# Designing a small binder against a WD40 repeat domain

A β-sheet edge poses a twofold chemical problem: its backbone offers hydrogen bonds that need precisely placed partners, while the neighboring side chains mix greasy patches with charges that are costly to bury. The target here, a WD40 repeat domain-containing protein from an unclassified Endozoicomonas, presents such a site.

Target sequence: MIVSDDGTAKISSLQTDGSWKLKANIVHQDKVLSASFSADACHVVTASIDGVVKIYGLQANGSWLQKAAIQKKTEFTAASFSADSRNVVTVSRDNKVRITELRKKD

Starting binder: MSPFERFYYMHRDQDVSAEELIRFFKENFGSDKFKEPEKAARFAKFLAVNLEKFEGMVFEDIEREFDAQ

Predicted complex (target, then binder):
Amino acid sequence: MIVSDDGTAKISSLQTDGSWKLKANIVHQDKVLSASFSADACHVVTASIDGVVKIYGLQANGSWLQKAAIQKKTEFTAASFSADSRNVVTVSRDNKVRITELRKKD
Amino acid sequence: MSPFERFYYMHRDQDVSAEELIRFFKENFGSDKFKEPEKAARFAKFLAVNLEKFEGMVFEDIEREFDAQ
């Protein structure tokens, strides 16, 4: 996964011919400071100074879909999944920490 | 309620400030190690991401793992 200065996080896969194919382009309004996979590699969380955390999930057909977003008036500096992937842990610029429960039924 | 359960409940669906985190670590573990806001937030995230792993561990061992980062 590649994070760019243009405010995107890109998910690419290595193909059998050795080339990379773009599978998802996660777009934020400003620089992305944190991007990580869940332990099962089926979800991605991104955190941006635009005040948004986005969660993408891998669909059965191999495409990625935005599953959730968390928005605050402050900048996000980090986000990671908990080990059980049931929660996202976020840190904002003002050093506040929050644990947000994800709804897997969706 | 264990201190780890209390930590999870404190952070669930609520913003928790660095000052509250520093107080929590002092009151529940007797630790003054995390007096700086940025370090306290980094440790809080580290603890939350790994919470189930650390159940039953002594706080000093968890601090040692954090410092090895």

Every structure and every conclusion about binding here is computed, not measured.

The binder has 69 residues, so higher numbers always belong to the target. At the start, the loop after binder helix 1 runs along a target strand, with D13 and V16 making backbone hydrogen bonds to I99 and V97. Helix 3 lies across target A78, V89, V91 and V97. Each variant is built on the baseline, the best design so far, and its mutations are kept only if it is predicted to do better.

## Helix 3 and the strand-pairing loop

The first variant combines P37L and E52D in helix 3. P37 rests on target N95, and E52 sits near the like charge of target D84. Against the baseline, the variant is predicted to bind far more weakly. It has no reliable pose, so its contacts cannot be read. Proline often suits the start of a helix, and aspartate keeps the negative charge while favoring helices less than glutamate, so either mutation could be responsible.

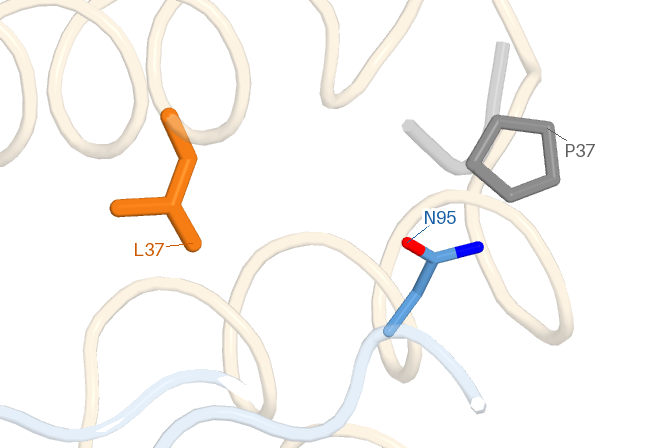
P37L near target N95, with the variant laid onto the earlier pose; in close-ups the old side chain is gray, the new one orange and target residues blue. Here and below, any dashes link polar atoms that lie close in one sampled model; only those that persist from model to model count as bonds in the text.

Next come V16T and A48L. V16 pairs its backbone with target V97, and A48 lies against V89 and I99. With these mutations, the binder is predicted to grip the target better, and it becomes the baseline. T16 keeps the backbone bond and L48 contacts V89, while binder H11 and D13 gain contacts with R98. A better-seated loop may explain the gain, but neither mutation can be credited alone.

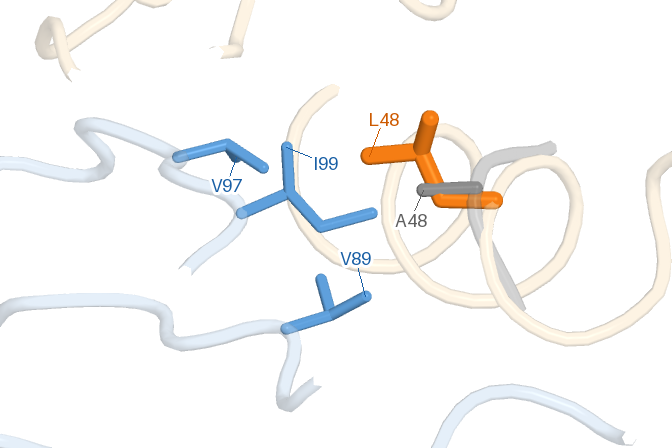
A48L with target V89, V97 and I99.

H11L is paired with T16V, which restores the original valine. H11 leans on target V97, R98 and I99 and bonds to the I99 backbone, while T16 bonds to V97. Predicted binding is higher, and both mutations carry forward. The backbone bonds survive, L11 packs on V97, and binder L21 and R12 settle against V97 and E101, respectively. Replacing two polar side chains with hydrocarbons plausibly suits the greasy surface around V97.

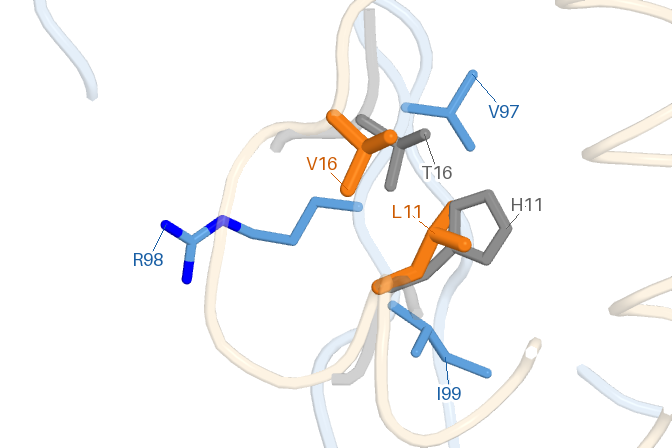
H11L and T16V with target V97, R98 and I99.

The following variant carries D15V and A41W. D15 lies against target K96 and forms a salt bridge with R98, while A41 touches N95. In the prediction, it falls far short of the baseline. No dependable pose emerges. Valine cannot make the salt bridge, and tryptophan may be too large for the space alanine occupies.

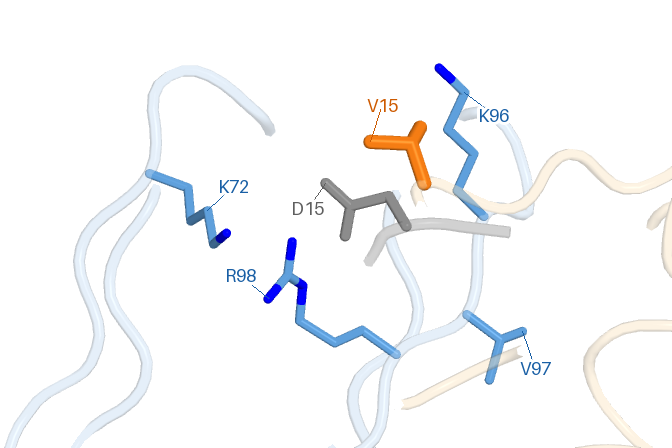
D15V with target K72, K96, V97 and R98, the variant laid onto the earlier pose.

## Around target N95 and V97

A18Q and E38L alter two residues that only graze target N95. Compared with the baseline, this variant is expected to bind much more weakly. Q18 now packs on N95 and L38 remains marginal. Binder Y8 and L11 gain contacts, but R12, P37 and V49 lose their packing on E101, N95 and V89. The binder seems to shift, though these changes do not clearly explain so large a drop.

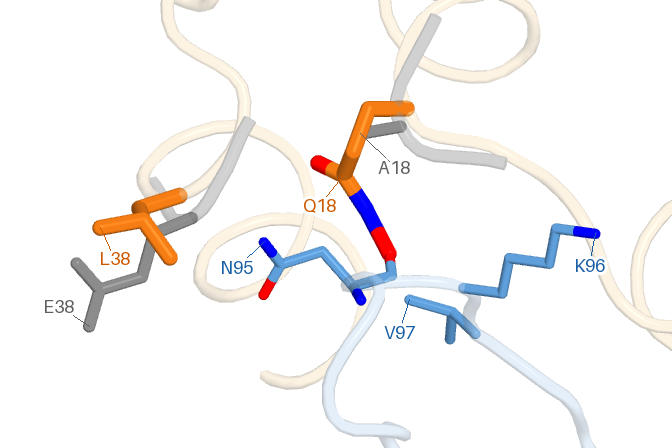
A18Q and E38L with target N95, K96 and V97.

L11Y and D13F introduce aromatic rings. L11 packs on target V97 and bonds to the I99 backbone, and D13 has a hydrogen bond to R98 involving backbone. The modelled grip is far worse. The binder has no trustworthy placement, perhaps because the rings crowd a segment that must approach the target strand closely.

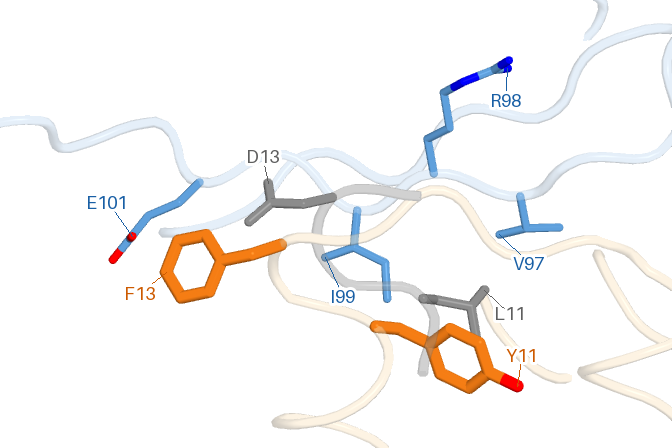
L11Y and D13F with target V97, R98, I99 and E101.

A44N and V49A both fall in helix 3. A44 sits on target V97, while V49 covers V89 and makes a backbone bond to A83. Computed binding is much lower. The pose is again uncertain. Asparagine would put a polar amide against a valine, and alanine would leave V89 less covered, so both could weaken the hydrophobic contact.

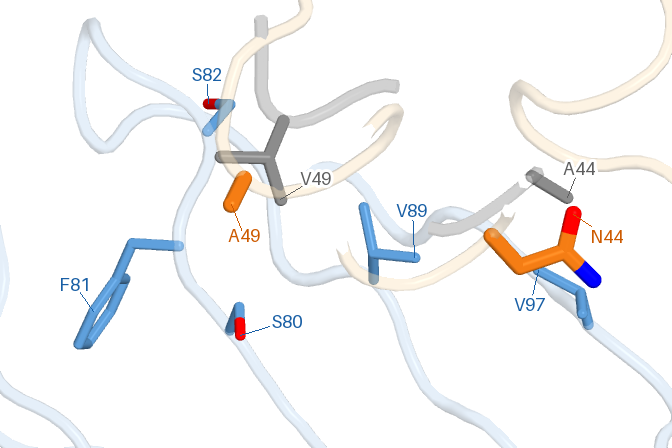
V49A and A44N with target S80, F81, S82, V89 and V97, the variant laid onto the earlier pose.

## The charged rim and the sheet face

R12D comes with E38Q. R12 packs on target E101 and forms a salt bridge with it, whereas E38 scarcely reaches N95. The variant is predicted to underperform the baseline. D12 only brushes I99, and Q38 stays peripheral. Although binder D13 gains a salt bridge with R98, V49 loses its packing on V89. Placing an acid near E101 is a plausible cost.

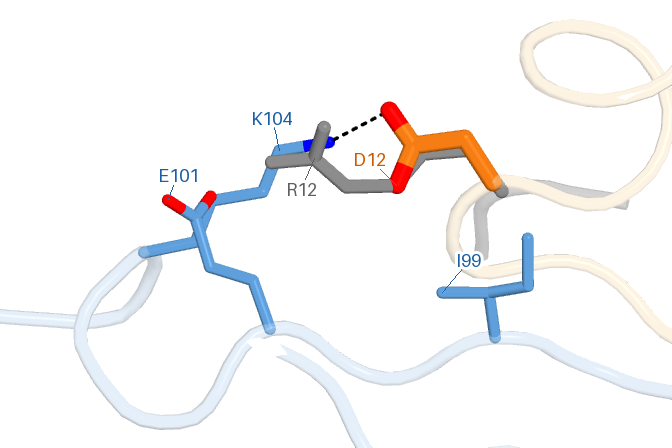
R12D with target I99, E101 and K104.

The next pair is E38S and K45N. E38 has little contact, but K45 stretches over target A78, V89 and V91 and hydrogen-bonds to S80. Set against the baseline, the variant is predicted to bind more weakly. S38 stays marginal, N45 reaches only V89, and binder V49 slips off V89. Asparagine is probably too short to match lysine, whose hydrocarbon stem covers the sheet while its tip reaches a polar partner.

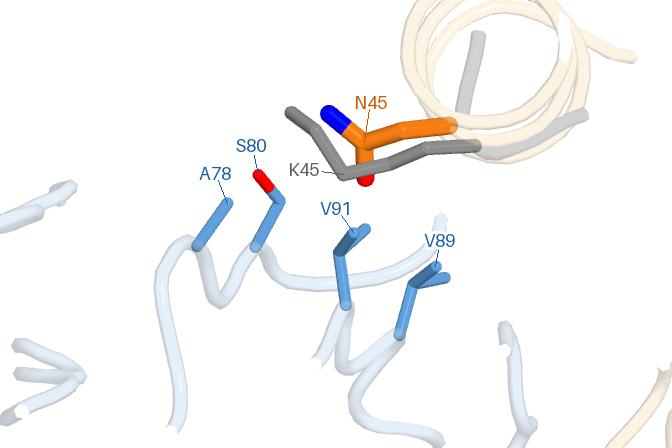
K45N with target A78, S80, V89 and V91.

L11N and A18E change the leucine on target V97 and I99 and the alanine at the fringe of N95. With this pair, the predicted grip is far worse. N11 makes no lasting contact, not even the backbone bond, and E18 hardly touches N95. This suggests that nonpolar packing at position 11 helps hold the backbone in place, though A18E may also contribute.

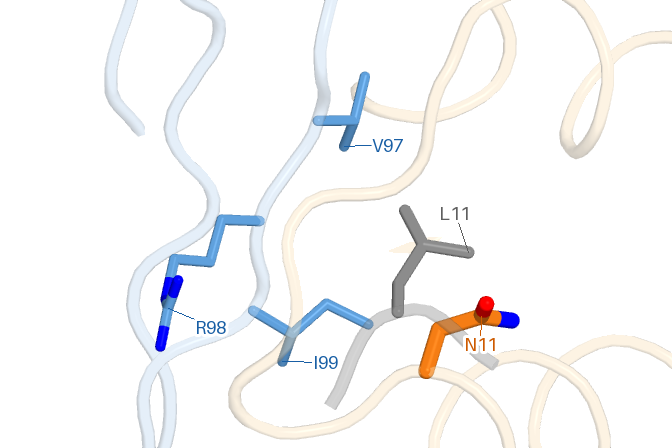
L11N with target V97, R98 and I99.

E38L returns, now with K45L. E38 grazes target N95, and K45 spans A78, V89 and V91 to reach S80. Expected binding is far lower. L45 keeps V89 and V91 but loses A78 and the S80 hydrogen bond, and binder R12 and V49 lose packing. Hydrophobicity alone seems insufficient at position 45. However, L38 still makes little contact and also appeared in an earlier steep drop, so it may share the blame.

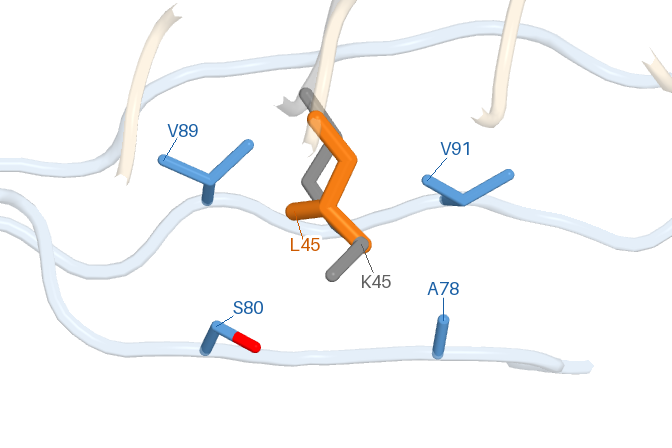
K45L with target A78, S80, V89 and V91.

F25Y accompanies V49D. F25, in helix 2, has no persistent target contact, while V49 holds target V89 and the A83 backbone. The prediction places this variant below the baseline. Y25 stays away from the target, and D49 trades valine's contacts for a hydrogen bond to S80. That bond probably does not repay the lost packing and the cost of a charge beside V89.

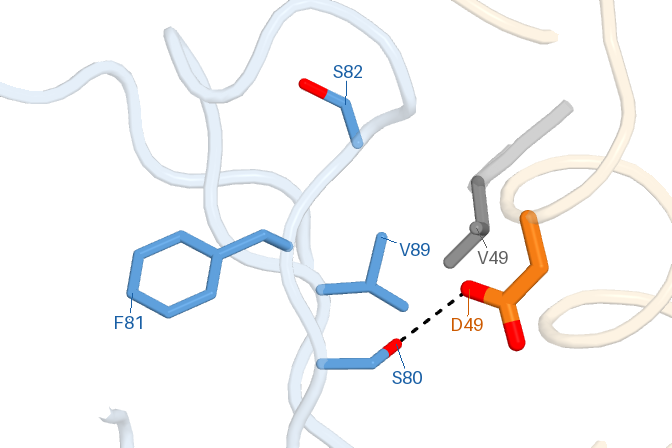
V49D with target S80, F81, S82 and V89.

## The helices over target V89 and I99

Y8L and P37L replace the tyrosine on target I99 and the proline on N95. Relative to the baseline, the variant is predicted to bind far more weakly. No convincing pose is found. Both variants containing P37L behave this way, which casts suspicion on it, although losing the broad ring of Y8 could matter too.

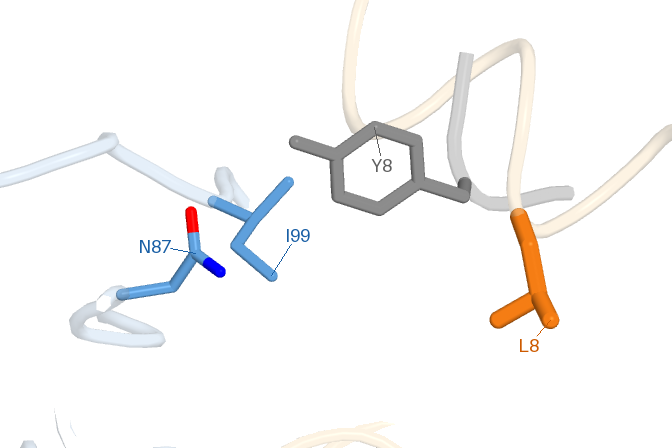
Y8L with target N87 and I99, the variant laid onto the earlier pose.

K45R is combined with L48A, a return to the starting alanine. K45 covers target A78, V89 and V91 and bonds to S80, and L48 in this baseline touches both V89 and I99. The modelled grip is better, and this variant becomes the baseline. R45 and A48 keep all those partners, and binder L11 gains I99, while R12 loses its packing on E101. Arginine preserves the long reach and polar tip, and alanine may leave room for L11, but their effects are not separated.

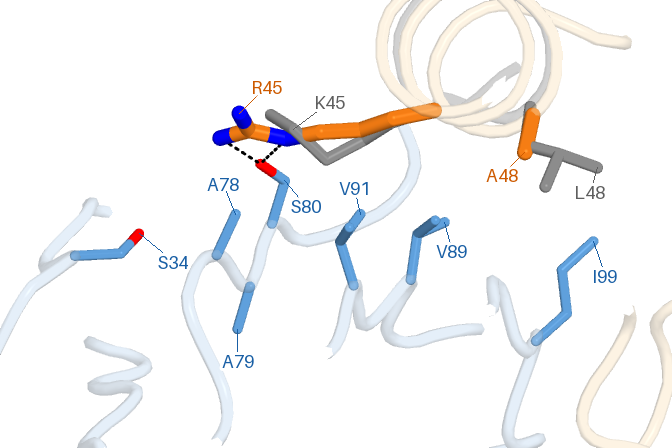
K45R and L48A with target S34, A78, A79, S80, V89, V91 and I99.

A41I and V49T follow. A41 contacts target N95, and V49 contacts V89 and the A83 backbone. Predicted binding is far lower. I41 spreads over V91, N95 and V97, but binder A44 loses V97 and R45 loses A78 and S80. T49 keeps only the backbone bond. Isoleucine may prop helix 3 away from the sheet, showing how a residue can gain contacts at its neighbors' expense.

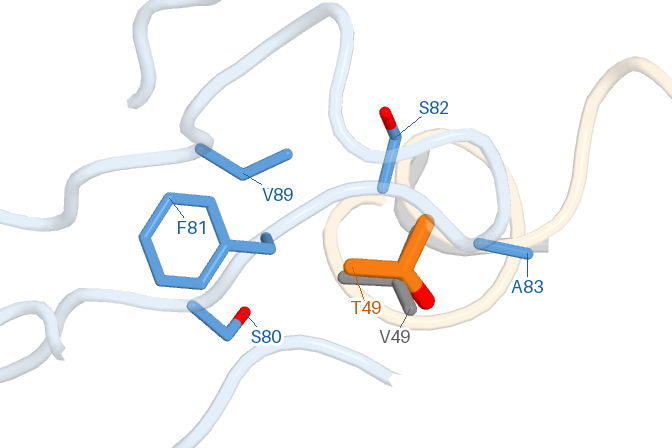
V49T with target S80, F81, S82, A83 and V89.

## The strand edge and its flanks

R12Y is tested with L21V. R12 now only skims target I99 and E101, while L21 packs on V97. The variant is predicted to roughly match the baseline, which stays in place. Y12 packs on E101 and hydrogen-bonds to E101 and R103, whereas V21 no longer holds the target. A gain and a loss may cancel, or neither may matter much.

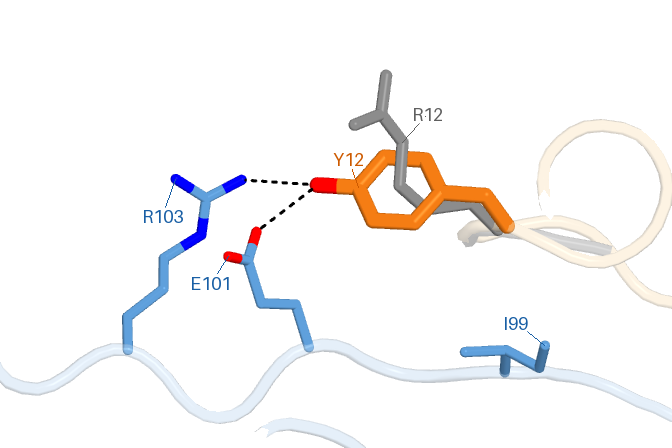
R12Y with target I99, E101 and R103.

L11I comes with E38S. L11 packs on target V97 and I99 and bonds to the I99 backbone, and E38 remains at the fringe of N95. Against the baseline, this variant is expected to bind more weakly. I11 keeps its I99 contacts but loses V97, and S38 adds little. Isoleucine branches closer to the backbone than leucine does, so shape probably matters here as well as greasiness.

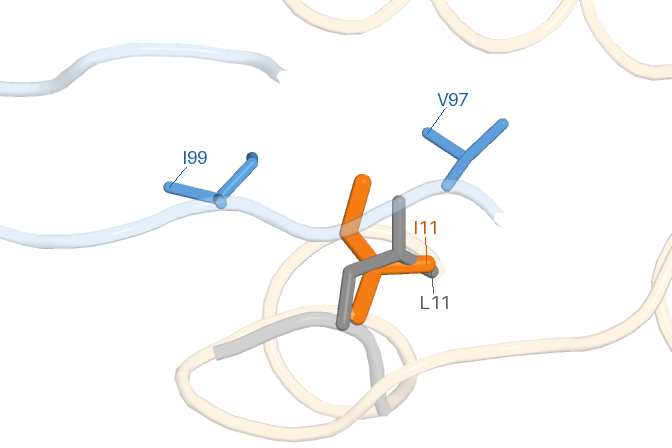
L11I with target V97 and I99.

A44Y and V49A change the alanine on target V97 and the valine on V89 and A83. The computed grip is much worse. Y44 hardly contacts V97, A49 keeps the backbone bond but loses V89, and binder D15 loses its salt bridge with K72. The ring probably cannot fit where alanine sits, while the shortened position 49 gives up packing.

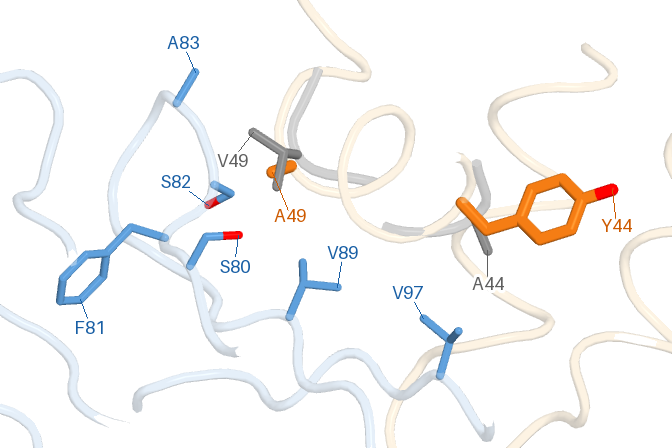
V49A and A44Y with target S80, F81, S82, A83, V89 and V97.

V16A is paired with A48L. V16 bonds to the backbone of target V97, and A48 touches V89 and I99. Predicted binding is lower. Both new residues keep those contacts, but binder L11 loses I99. A48L accompanied a gain earlier, alongside V16T, so leucine is not simply unsuitable. It may compete with L11 for I99, or alanine may support the strand-like loop less well than the β-branched valine and threonine.

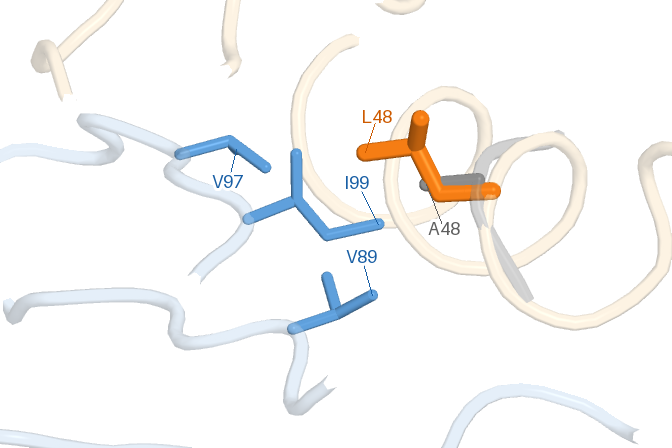
A48L with target V89, V97 and I99.

## What this target wants

The best design overall is the baseline reached with K45R and L48A. It differs from the start only by H11L and K45R, has a confidently modelled interface, and is predicted to bind far better than the starting design.

Final binder: MSPFERFYYMLRDQDVSAEELIRFFKENFGSDKFKEPEKAARFARFLAVNLEKFEGMVFEDIEREFDAQ

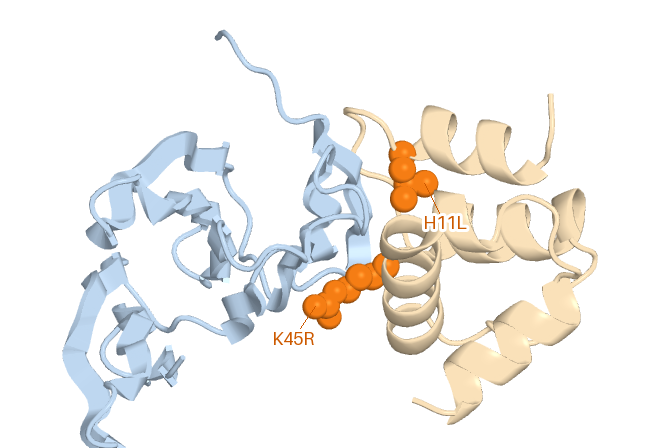
The final complex, with the target in pale blue, the binder in pale orange and the side chains that differ from the start as orange spheres.

Because the mutations come in pairs, preferences at single positions are inferences. Along the strand edge, the predictions favor backbone pairing from binder positions 11, 13 and 16 to target I99 and V97. Leucine suits position 11, where it covers both side chains, with Y8 also on I99 and a β-branched residue at 16. Acidic D13 and D15 complement target R103, K72 and R98. Position 12 appears to accept arginine or tyrosine more readily than aspartate.

On the sheet face, the predictions favor a long, basic side chain at binder position 45, lying across target A78, V89 and V91 and bonding to S80. They also favor valine at 49 against V89, proline at 37, and small alanines at 41 and 44, with position 48 depending on context. The changes to avoid are bulk that could lift helix 3, short or purely greasy residues at 45, smaller or polar residues at 49, and mutations that disturb the loop's backbone pairing.